The site on this gammaproteobacterial peptidase poses a mixed chemical problem. A helical face sets small alanines and bulkier hydrophobic side chains beside a cluster of arginines, with a stretch of strand alongside. A binder has to cover nonpolar surface while accommodating concentrated positive charge.

Target sequence: MTYCLAACVDDGLVFVSDSRTNAGIDQLGVNSKMHAFTDLPGRFFTLLSAGNLATTQAVVARLRRDIRENAKTSLATLDRIRDAADYVGTINRKIVEKYGIESAEEEFVPSADFVFGGQIGTHPHALFHIYAQGNHISSTSMVPFLQIGEQKYGRPILDRIVQMRSSLETAALCGLVSMDSTMRSNASVGPPIELMMYRASSTAPPIHIVYGEDHPYLRTIRESWAVNIRRAFDELPPISLPEGSVHLVDS

The starting binder is a 119-residue nanobody: QVQLVESGGGLVQAGGSLRLSCAASGSSFSIEEVGWYRQAPGKQRELVATIVLDIFTDYADSVKGRFTISRDNAKNTVYLQMNSLKPEDTAVYYCRHTEYLVRGEKSYWGQGTQVTVSS

Computed backbone of the complex, before any changes:
């Protein structure tokens, strides 16, 4: 199982991913789900992956090979971020189609989806969810984040905290709390946890941090969140009960 | 460490066939891209064919329909079947193993094997 999220705020982009994979029934492994393209002058991209591992690896290999071999169309040559999302989607669709034809006896769905984001030159930074069929949707000002994989345990935290005007640091911290909440509820999501922070239109390199198993900082966040959530709950008004209408028995 | 050894090159008449092999030691091919490149005298090295895992193949336009890349994971070996060879296919052929990282890649090259196609 996978959980990846990204946020698109005014100041830039944040990407958070887990590294746990299923290689079959009841098998757990470690594989990075974050793929960054940071060596392209005037360009930044990061791709988060979910779904069939062979499909996602093939998509990433093609994206990197097109850059390396100076293909006419690549992340190095496209002029607009939406066209880059279209290109990634086209590759994903074609690989899913080819894999499905050549792997008829496989027990798993060969599909994959991605969160793809970046910035080209002076154009606005953006974030897209790319589907197995190759289509995509973008983040919005009202919902400035996207998720793939196990979304339901991490969504409420993002909904409450992340806004377009949030600092990059606030979005990053919220992403880590969202990841922690998901790991607490789903054992198939786990470390290493990767964080990428890209400040829009900055010449500074993006920040990439890998948090291993039982990392002290993540432990501090987890412990602080647990204490503060309990305290917030304890400070709620007591449950309001109708007078004379409650007949609770030991059941 | 990955070590790559190419074999199967030689001299062949135009229209003939050769099968190149790239044997790897020290790692599994299960997650990597393997490519065949060629370099003719006085020219830049060019990509000929790639395979990712054992099913996602791609070819340069100049060799489509004539060359086939394949992989035998049990032997850690990748093959290039070259049919209908032309004098323009004369080159040193190299295999390349690429491991992709979160940022960037590691590549390993073989020593090369000469293919000469006589007219």
């Amino acid at each position: 199982m996978t959980y990846c999220l990204a946020a698109c705020v005014d100041d830039g982009l944040v990407f958070v991913s887990d590294s746990r994979t299923n290689a079959g029934i009841d098998q757990l492994g470690v594989n990075s789900k974050m793929h960054a393209f940071t060596d392209l002058p005037g360009r930044f991209f990061t791709l988060l992956s979910a779904g069939n591992l062979a499909t996602t690896q093939a998509v990433v290999a093609r994206l990197r090979r097109d850059i390396r071999e100076n293909a006419k169309t690549s992340l190095a040559t496209l002029d607009r971020i939406r066209d880059a999302a279209d290109y990634v989607g086209t590759i994903n669709r074609k690989i899913v189609e080819k894999y499905g034809i050549e792997s008829a006896e496989e027990e798993f769905v060969p599909s994959a989806d991605f969160v793809f984001g970046g910035q080209i030159g002076t154009h606005p930074h953006a974030l897209f969810h790319i589907y197995a069929q190759g289509n995509h949707i973008s983040s919005t000002s009202m919902v400035p984040f996207l998720q793939i994989g196990e979304q339901k345990y991490g969504r409420p935290i993002l909904d409450r905290i992340v806004q377009m005007r949030s600092s990059l640091e606030t979005a990053a911290l919220c992403g880590l709390v969202s990841m922690d909440s998901t790991m607490r509820s789903n054992a198939s999501v786990g470390p290493p946890i990767e964080l990428m922070m890209y400040r829009a239109s900055s010449t500074a390199p993006p920040i990439h941090i890998v948090y291993g198993e039982d990392h002290p900082y993540l432990r501090t966040i987890r412990e602080s969140w647990a204490v503060n959530i309990r305290r917030a709950f304890d400070e709620l008004p007591p449950i309001s009960l109708p007078e004379g209408s409650v007949h609770l028995v030991d059941s | 460490q990955v070590q790559l050894v190419e074999s199967g090159g030689g001299l062949v008449q135009a229209g003939g066939s050769l099968r190149l092999s790239c044997a790897a030691s020290g790692s599994s091919f299960s997650i990597e891209e393997v490519g065949w490149y060629r370099q003719a005298p006085g020219k830049q090295r060019e990509l000929v064919a790639t395979i990712v895992l054992d099913i996602f193949t791609d070819y340069a336009d100049s060799v489509k329909g004539r060359f086939t890349i394949s992989r035998d994971n049990a032997k850690n070996t990748v093959y290039l079947q070259m049919n209908s060879l032309k004098p323009e296919d004369t080159a040193v052929y190299y295999c390349r193993h690429t491991e992709y990282l979160v940022r960037g890649e590691k590549s390993y090259w073989g020593q090369g094997t000469q293919v000469t196609v006589s007219s």

All structures and binding changes here are computed, and none is measured. Numbering runs sequentially along each chain, without an antibody scheme. Each step is compared with the parent sequence, the best design up to that point.

## Step 1: Arg103 and Glu105

Arg103→Gln + Glu105→Trp alters CDR3, where Arg103 rests against target Ala36 and Glu105 forms a salt bridge with target Arg68. With both installed, the nanobody is predicted to be a far inferior binder, and the parent stands. The variant cannot be placed reliably. Losing the acid beside Arg68 is a plausible cause, though the substitutions are not separated.

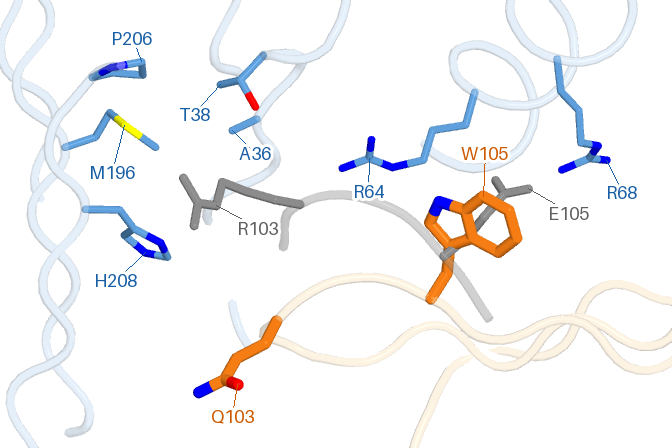
Arg103→Gln + Glu105→Trp overlaid on the parent's pose near target Ala36 and Arg68, with old side chains gray, new ones orange and target residues blue. Dashes in these pictures mark polar contacts in a single prediction; a bond that most other predictions lack is treated as absent in the text.

## Step 2: Phe56 and Asp58

Phe56→Leu + Asp58→Thr changes CDR2. Phe56 lies against target Ala54, Ala58, Ile95 and Tyr99, while Asp58 pairs with target Arg62 and Arg65. Binding is expected to fall steeply relative to the parent, which is kept. No dependable pose emerges. Leucine offers less surface than the ring and threonine has no charge, so either could be responsible.

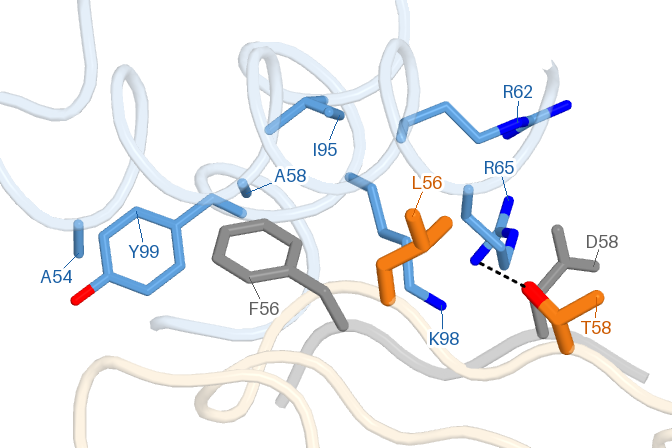
Phe56→Leu + Asp58→Thr with target Ala54, Ala58, Arg62, Arg65, Ile95 and Tyr99.

## Step 3: Leu53

Leu53→Phe enlarges a CDR2 side chain that touches target Ala54. Think of it as a large predicted downgrade, so leucine stays. The binder's placement becomes uncertain, which suggests too little room for a rigid ring against this helix.

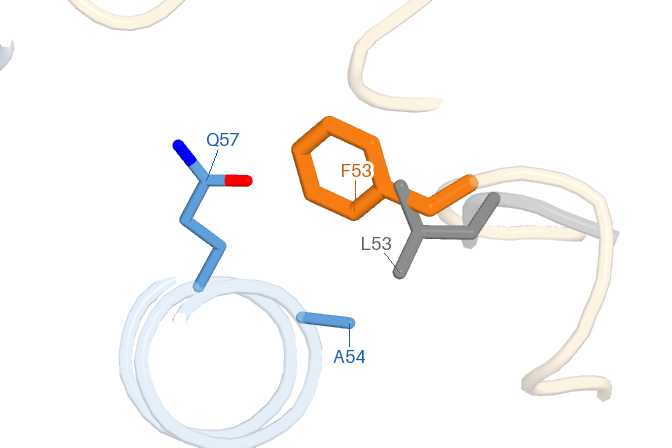
Leu53→Phe beside target Ala54 and Gln57.

## Step 4: Phe56 and Asp58

Phe56→Met + Asp58→Gly replaces the ring on the target's hydrophobic patch and the acid facing its Arg62 and Arg65. The prediction is that this greatly weakens binding, and the parent is retained. There is no trustworthy pose to inspect. Flexible methionine may substitute poorly for a flat ring, and glycine cannot form a salt bridge.

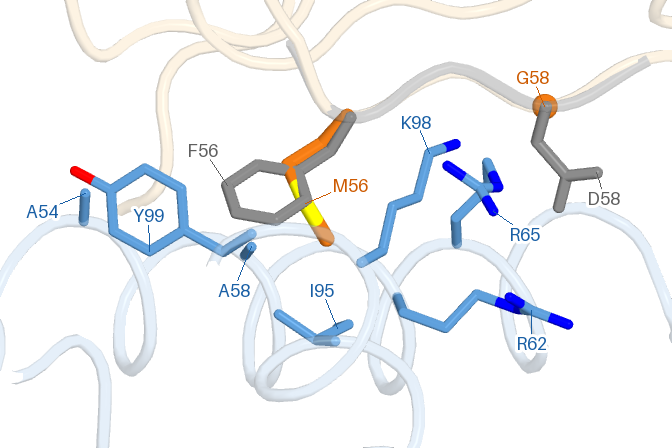
Phe56→Met + Asp58→Gly overlaid on the parent's pose near target Ala58, Arg62, Arg65 and Tyr99.

## Step 5: Tyr100 and Arg103

Tyr100→Glu + Arg103→Leu acts on CDR3. Tyr100 contacts target Ala61 and Arg64 and hydrogen-bonds to Arg68, while Arg103 touches target Ala36. Should the pair be adopted, the target is predicted to be held much more tightly, and this becomes the parent.

Glu100 forms a salt bridge with target Arg64, hydrogen-bonds to His35 and touches Val60. Leu103 settles against target His208. Binder Glu105 gains packing with target Arg64 and Arg68, although the backbone of binder Val102 loses its hydrogen bond to Arg64. Adding an acid and removing a base both plausibly suit this positive surface, so the credit belongs to the pair.

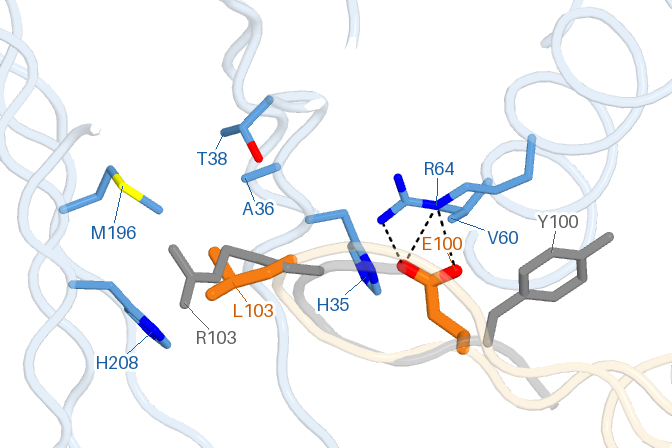
Tyr100→Glu + Arg103→Leu with target His35, Val60, Arg64 and His208.

## Step 6: Glu33 and Leu103

Glu33→Val + Leu103→Lys replaces a CDR1 salt bridge partner of target Arg68 and the leucine against target His208. Given both, the binder will likely bind far worse, so neither is kept. Its position on the target is unresolved. Each substitution makes the binder more positive, which probably works against it near the arginines.

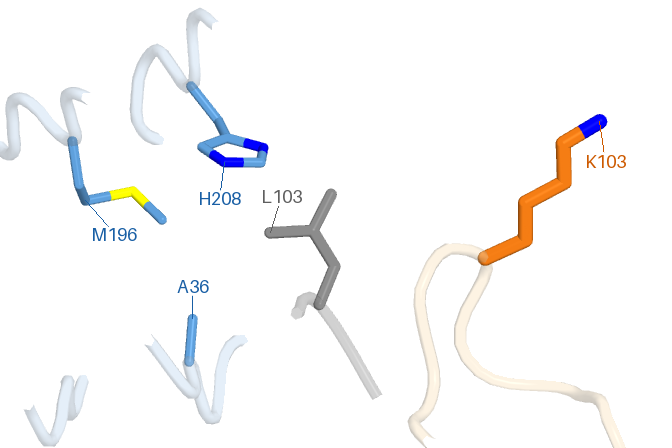
Leu103→Lys overlaid on the parent's pose near target Ala36, Met196 and His208.

## Step 7: Ile55 and Asp58

Ile55→Leu + Asp58→Ser changes a CDR2 residue touching target Tyr99 and the acid that, in this parent, pairs with target Arg65. With these installed, the model predicts a much poorer binder, and the parent stands. No reliable arrangement is found. Asp58 is the common factor with steps 2 and 4, which points to its charge, although it never changes alone.

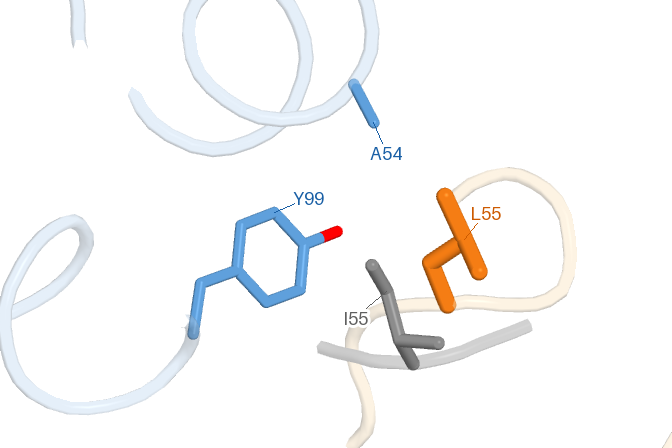
Ile55→Leu beside target Ala54 and Tyr99.

## Step 8: Glu99 and Val102

Glu99→Gln + Val102→Thr returns to CDR3. Glu99 has no persistent target contact. Val102 lies against target Met34 and His208, and its backbone hydrogen-bonds to that of Ala36. Binding is expected to increase relative to the parent, and both substitutions are carried forward.

Thr102 keeps those contacts and adds hydrogen bonds to target Ser32, Glu194 and the Met34 backbone. Threonine has roughly valine's shape, so it probably fills the same space while its hydroxyl satisfies polar neighbours. Gln99 still makes no lasting contact, but an indirect contribution cannot be excluded.

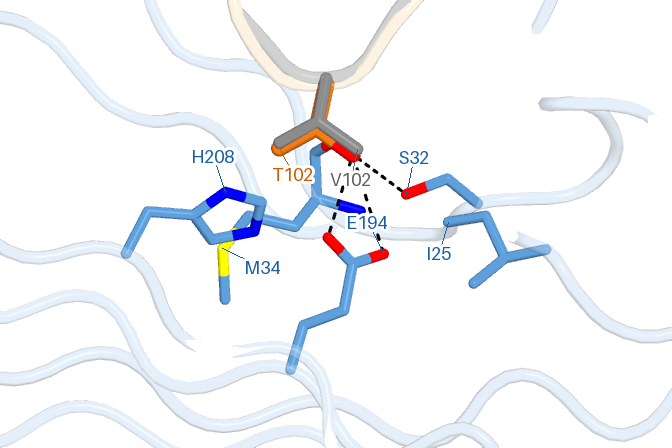
Val102→Thr among target Ser32, Met34, Glu194 and His208.

## Step 9: Leu53

Leu53→Ile moves the branch point of the side chain touching target Ala54. Think of it as roughly neutral for predicted binding, with leucine retained. Isoleucine makes the same contact, as fits a residue of equal size and similar chemistry.

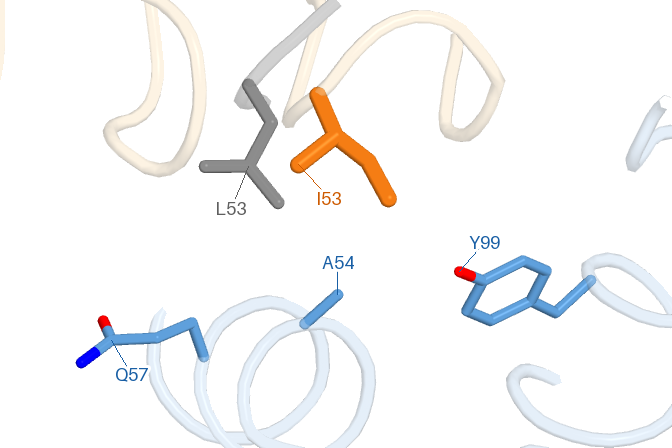
Leu53→Ile near target Ala54, Gln57 and Tyr99.

## Step 10: Leu101 and Thr102

Leu101→Tyr + Thr102→Gln enlarges adjacent CDR3 residues. The Leu101 backbone hydrogen-bonds to target Arg64, and Thr102 engages target Ser32, Met34, Ala36, Glu194 and His208. The expectation is that this sharply weakens binding, so the parent is kept. Neither new residue holds a stable contact, and binder Glu100 loses touch with target Val60. The larger side chains probably keep the loop from seating against the strands.

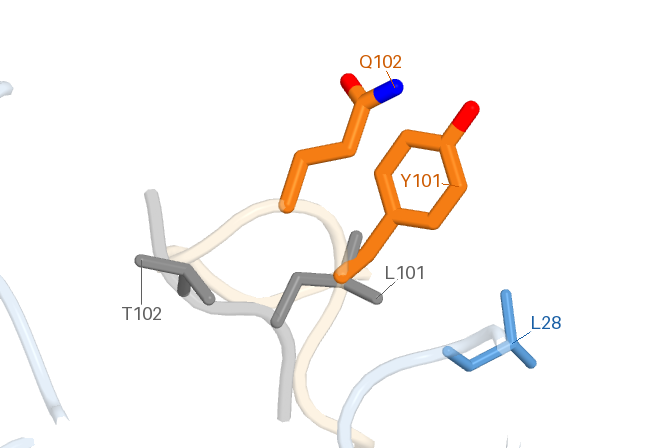
Leu101→Tyr + Thr102→Gln near target Leu28, with the parent overlaid on the new pose.

## Step 11: Leu53

Leu53→Ala trims the side chain against target Ala54 to a methyl group. Should it be adopted, the target is predicted to be held more tightly, and the variant becomes the parent. Ala53 only grazes Ala54, so new contacts do not explain the gain. Relief of crowding would fit the series, with phenylalanine unfavourable and isoleucine level with leucine.

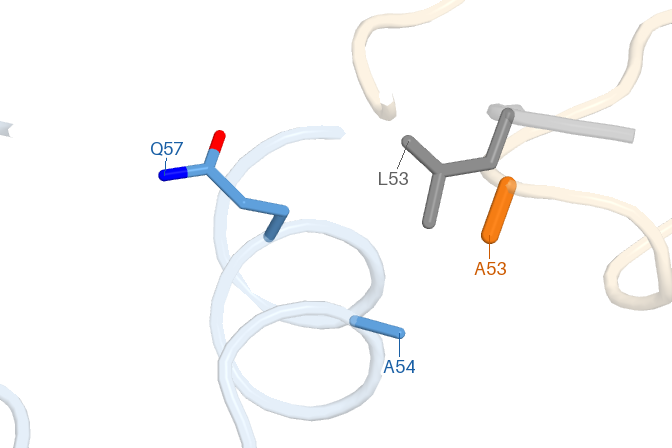
Leu53→Ala beside target Ala54 and Gln57.

## Step 12: Glu105

Glu105→Lys reverses the charge of a CDR3 residue that lies along target Arg64 and Arg68 and forms a salt bridge with the latter. Given lysine, the binder will likely bind much worse, and glutamate stays. No credible pose remains. Attraction presumably turns into repulsion, and this isolated change supports the suspicion about Glu105 in step 1.

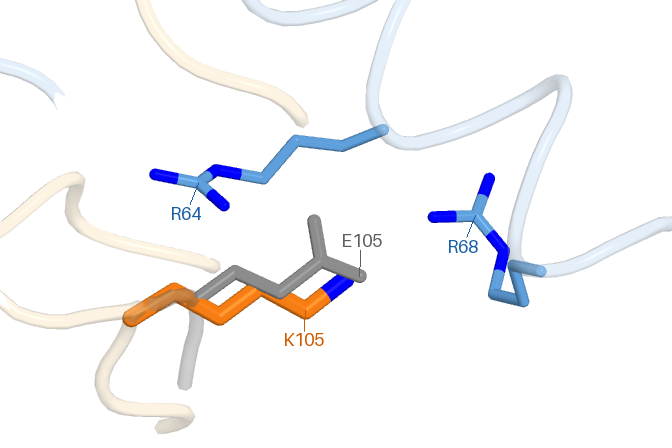
Glu105→Lys facing target Arg64 and Arg68.

## Step 13: Ile31 and Leu103

Ile31→Val + Leu103→Phe shortens a CDR1 residue touching target Leu53 and Gln57 and enlarges the one against target His208. With both installed, the binder is predicted to be inferior, and the parent stands.

Val31 keeps only Gln57, while Phe103 spreads across target Ala36, Thr38, Met196 and His208. Binder Thr102 gains a backbone hydrogen bond to target Arg64 but loses its bond to the Met34 backbone and its packing on Glu194. Binder Val52 picks up target Ala61, and binder Thr50 loses packing with target Arg65. The ring may displace its neighbour, though the shorter Val31 could also account for the decline.

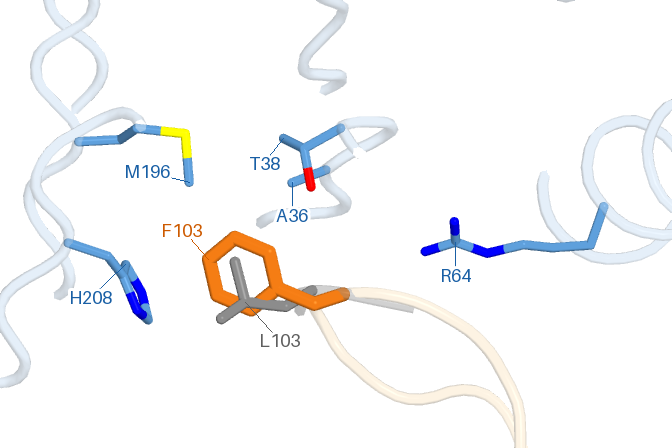
Leu103→Phe among target Ala36, Thr38, Met196 and His208.

## Step 14: Val52 and Arg96

Val52→Tyr + Arg96→His changes a CDR2 residue on target Ala58 and a CDR3 arginine lying against target Arg68 despite their like charges. Binding is expected to decrease relative to the parent, which is retained.

Tyr52 hydrogen-bonds to target Gln57 and contacts Ala58 and Ala61. His96 still touches Arg68 without the charge conflict, while binder Thr50 loses packing with target Arg65. These mostly attractive changes do not readily explain the result, though tyrosine's bulk may shift CDR2.

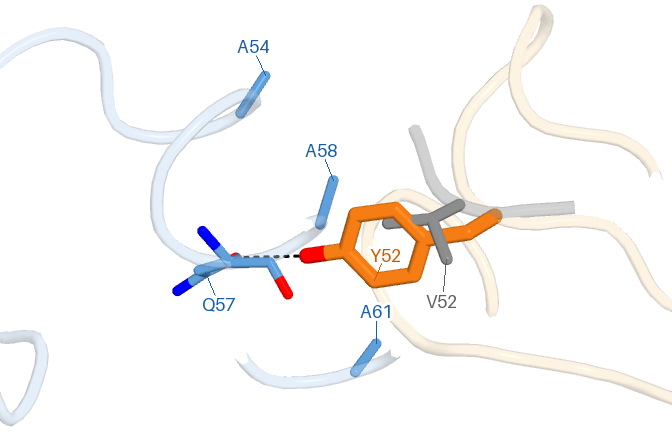
Val52→Tyr near target Gln57, Ala58 and Ala61.

## The resulting design

The best design comes from step 11 and carries Leu53→Ala + Glu99→Gln + Tyr100→Glu + Val102→Thr + Arg103→Leu. Its interface is modelled with confidence, and its predicted binding is far better than that of the starting nanobody.

Final sequence: QVQLVESGGGLVQAGGSLRLSCAASGSSFSIEEVGWYRQAPGKQRELVATIVADIFTDYADSVKGRFTISRDNAKNTVYLQMNSLKPEDTAVYYCRHTQELTLGEKSYWGQGTQVTVSS

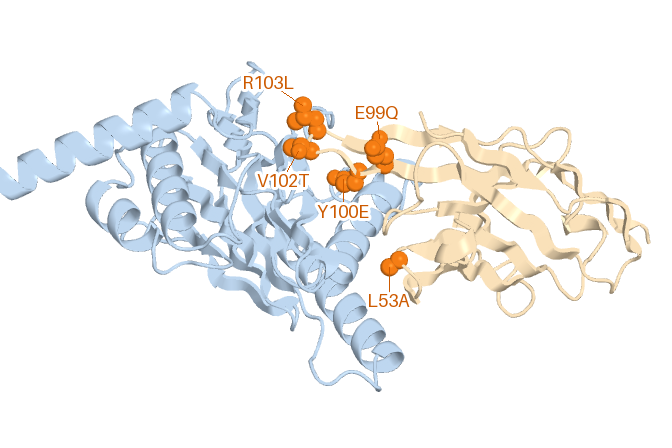
The final complex, with the target pale blue, the binder pale orange and side chains that differ from the start as orange spheres.

## What the target wants

The predictions favor acids facing the target's arginines: binder Glu33 at Arg65 and Arg68, Asp58 at Arg65, Glu100 at Arg64 and Glu105 at Arg68. Only Glu105 is tested alone, but every variant that removes one of these fares much worse.

On the helices, they favor keeping the binder's aromatic Phe56 and aliphatic Ile55 against the patch around target Tyr99, with Ile31 and Val52 nearby and a small residue at binder position 53. Framework Tyr37 and Leu47, which contact target Glu69, remain untested. Along the strands, the preferred combination is compact, hydrogen-bonding Thr102 beside target Ser32 and Glu194, with Leu103 against target His208.

The changes to avoid, on these predictions, are added positive charge near the arginines, a ring at binder position 53, and joint enlargement of positions 101 and 102. Variants with rings at 52 or 103 add local contacts yet are predicted to bind worse, so extra contact alone is a poor guide here.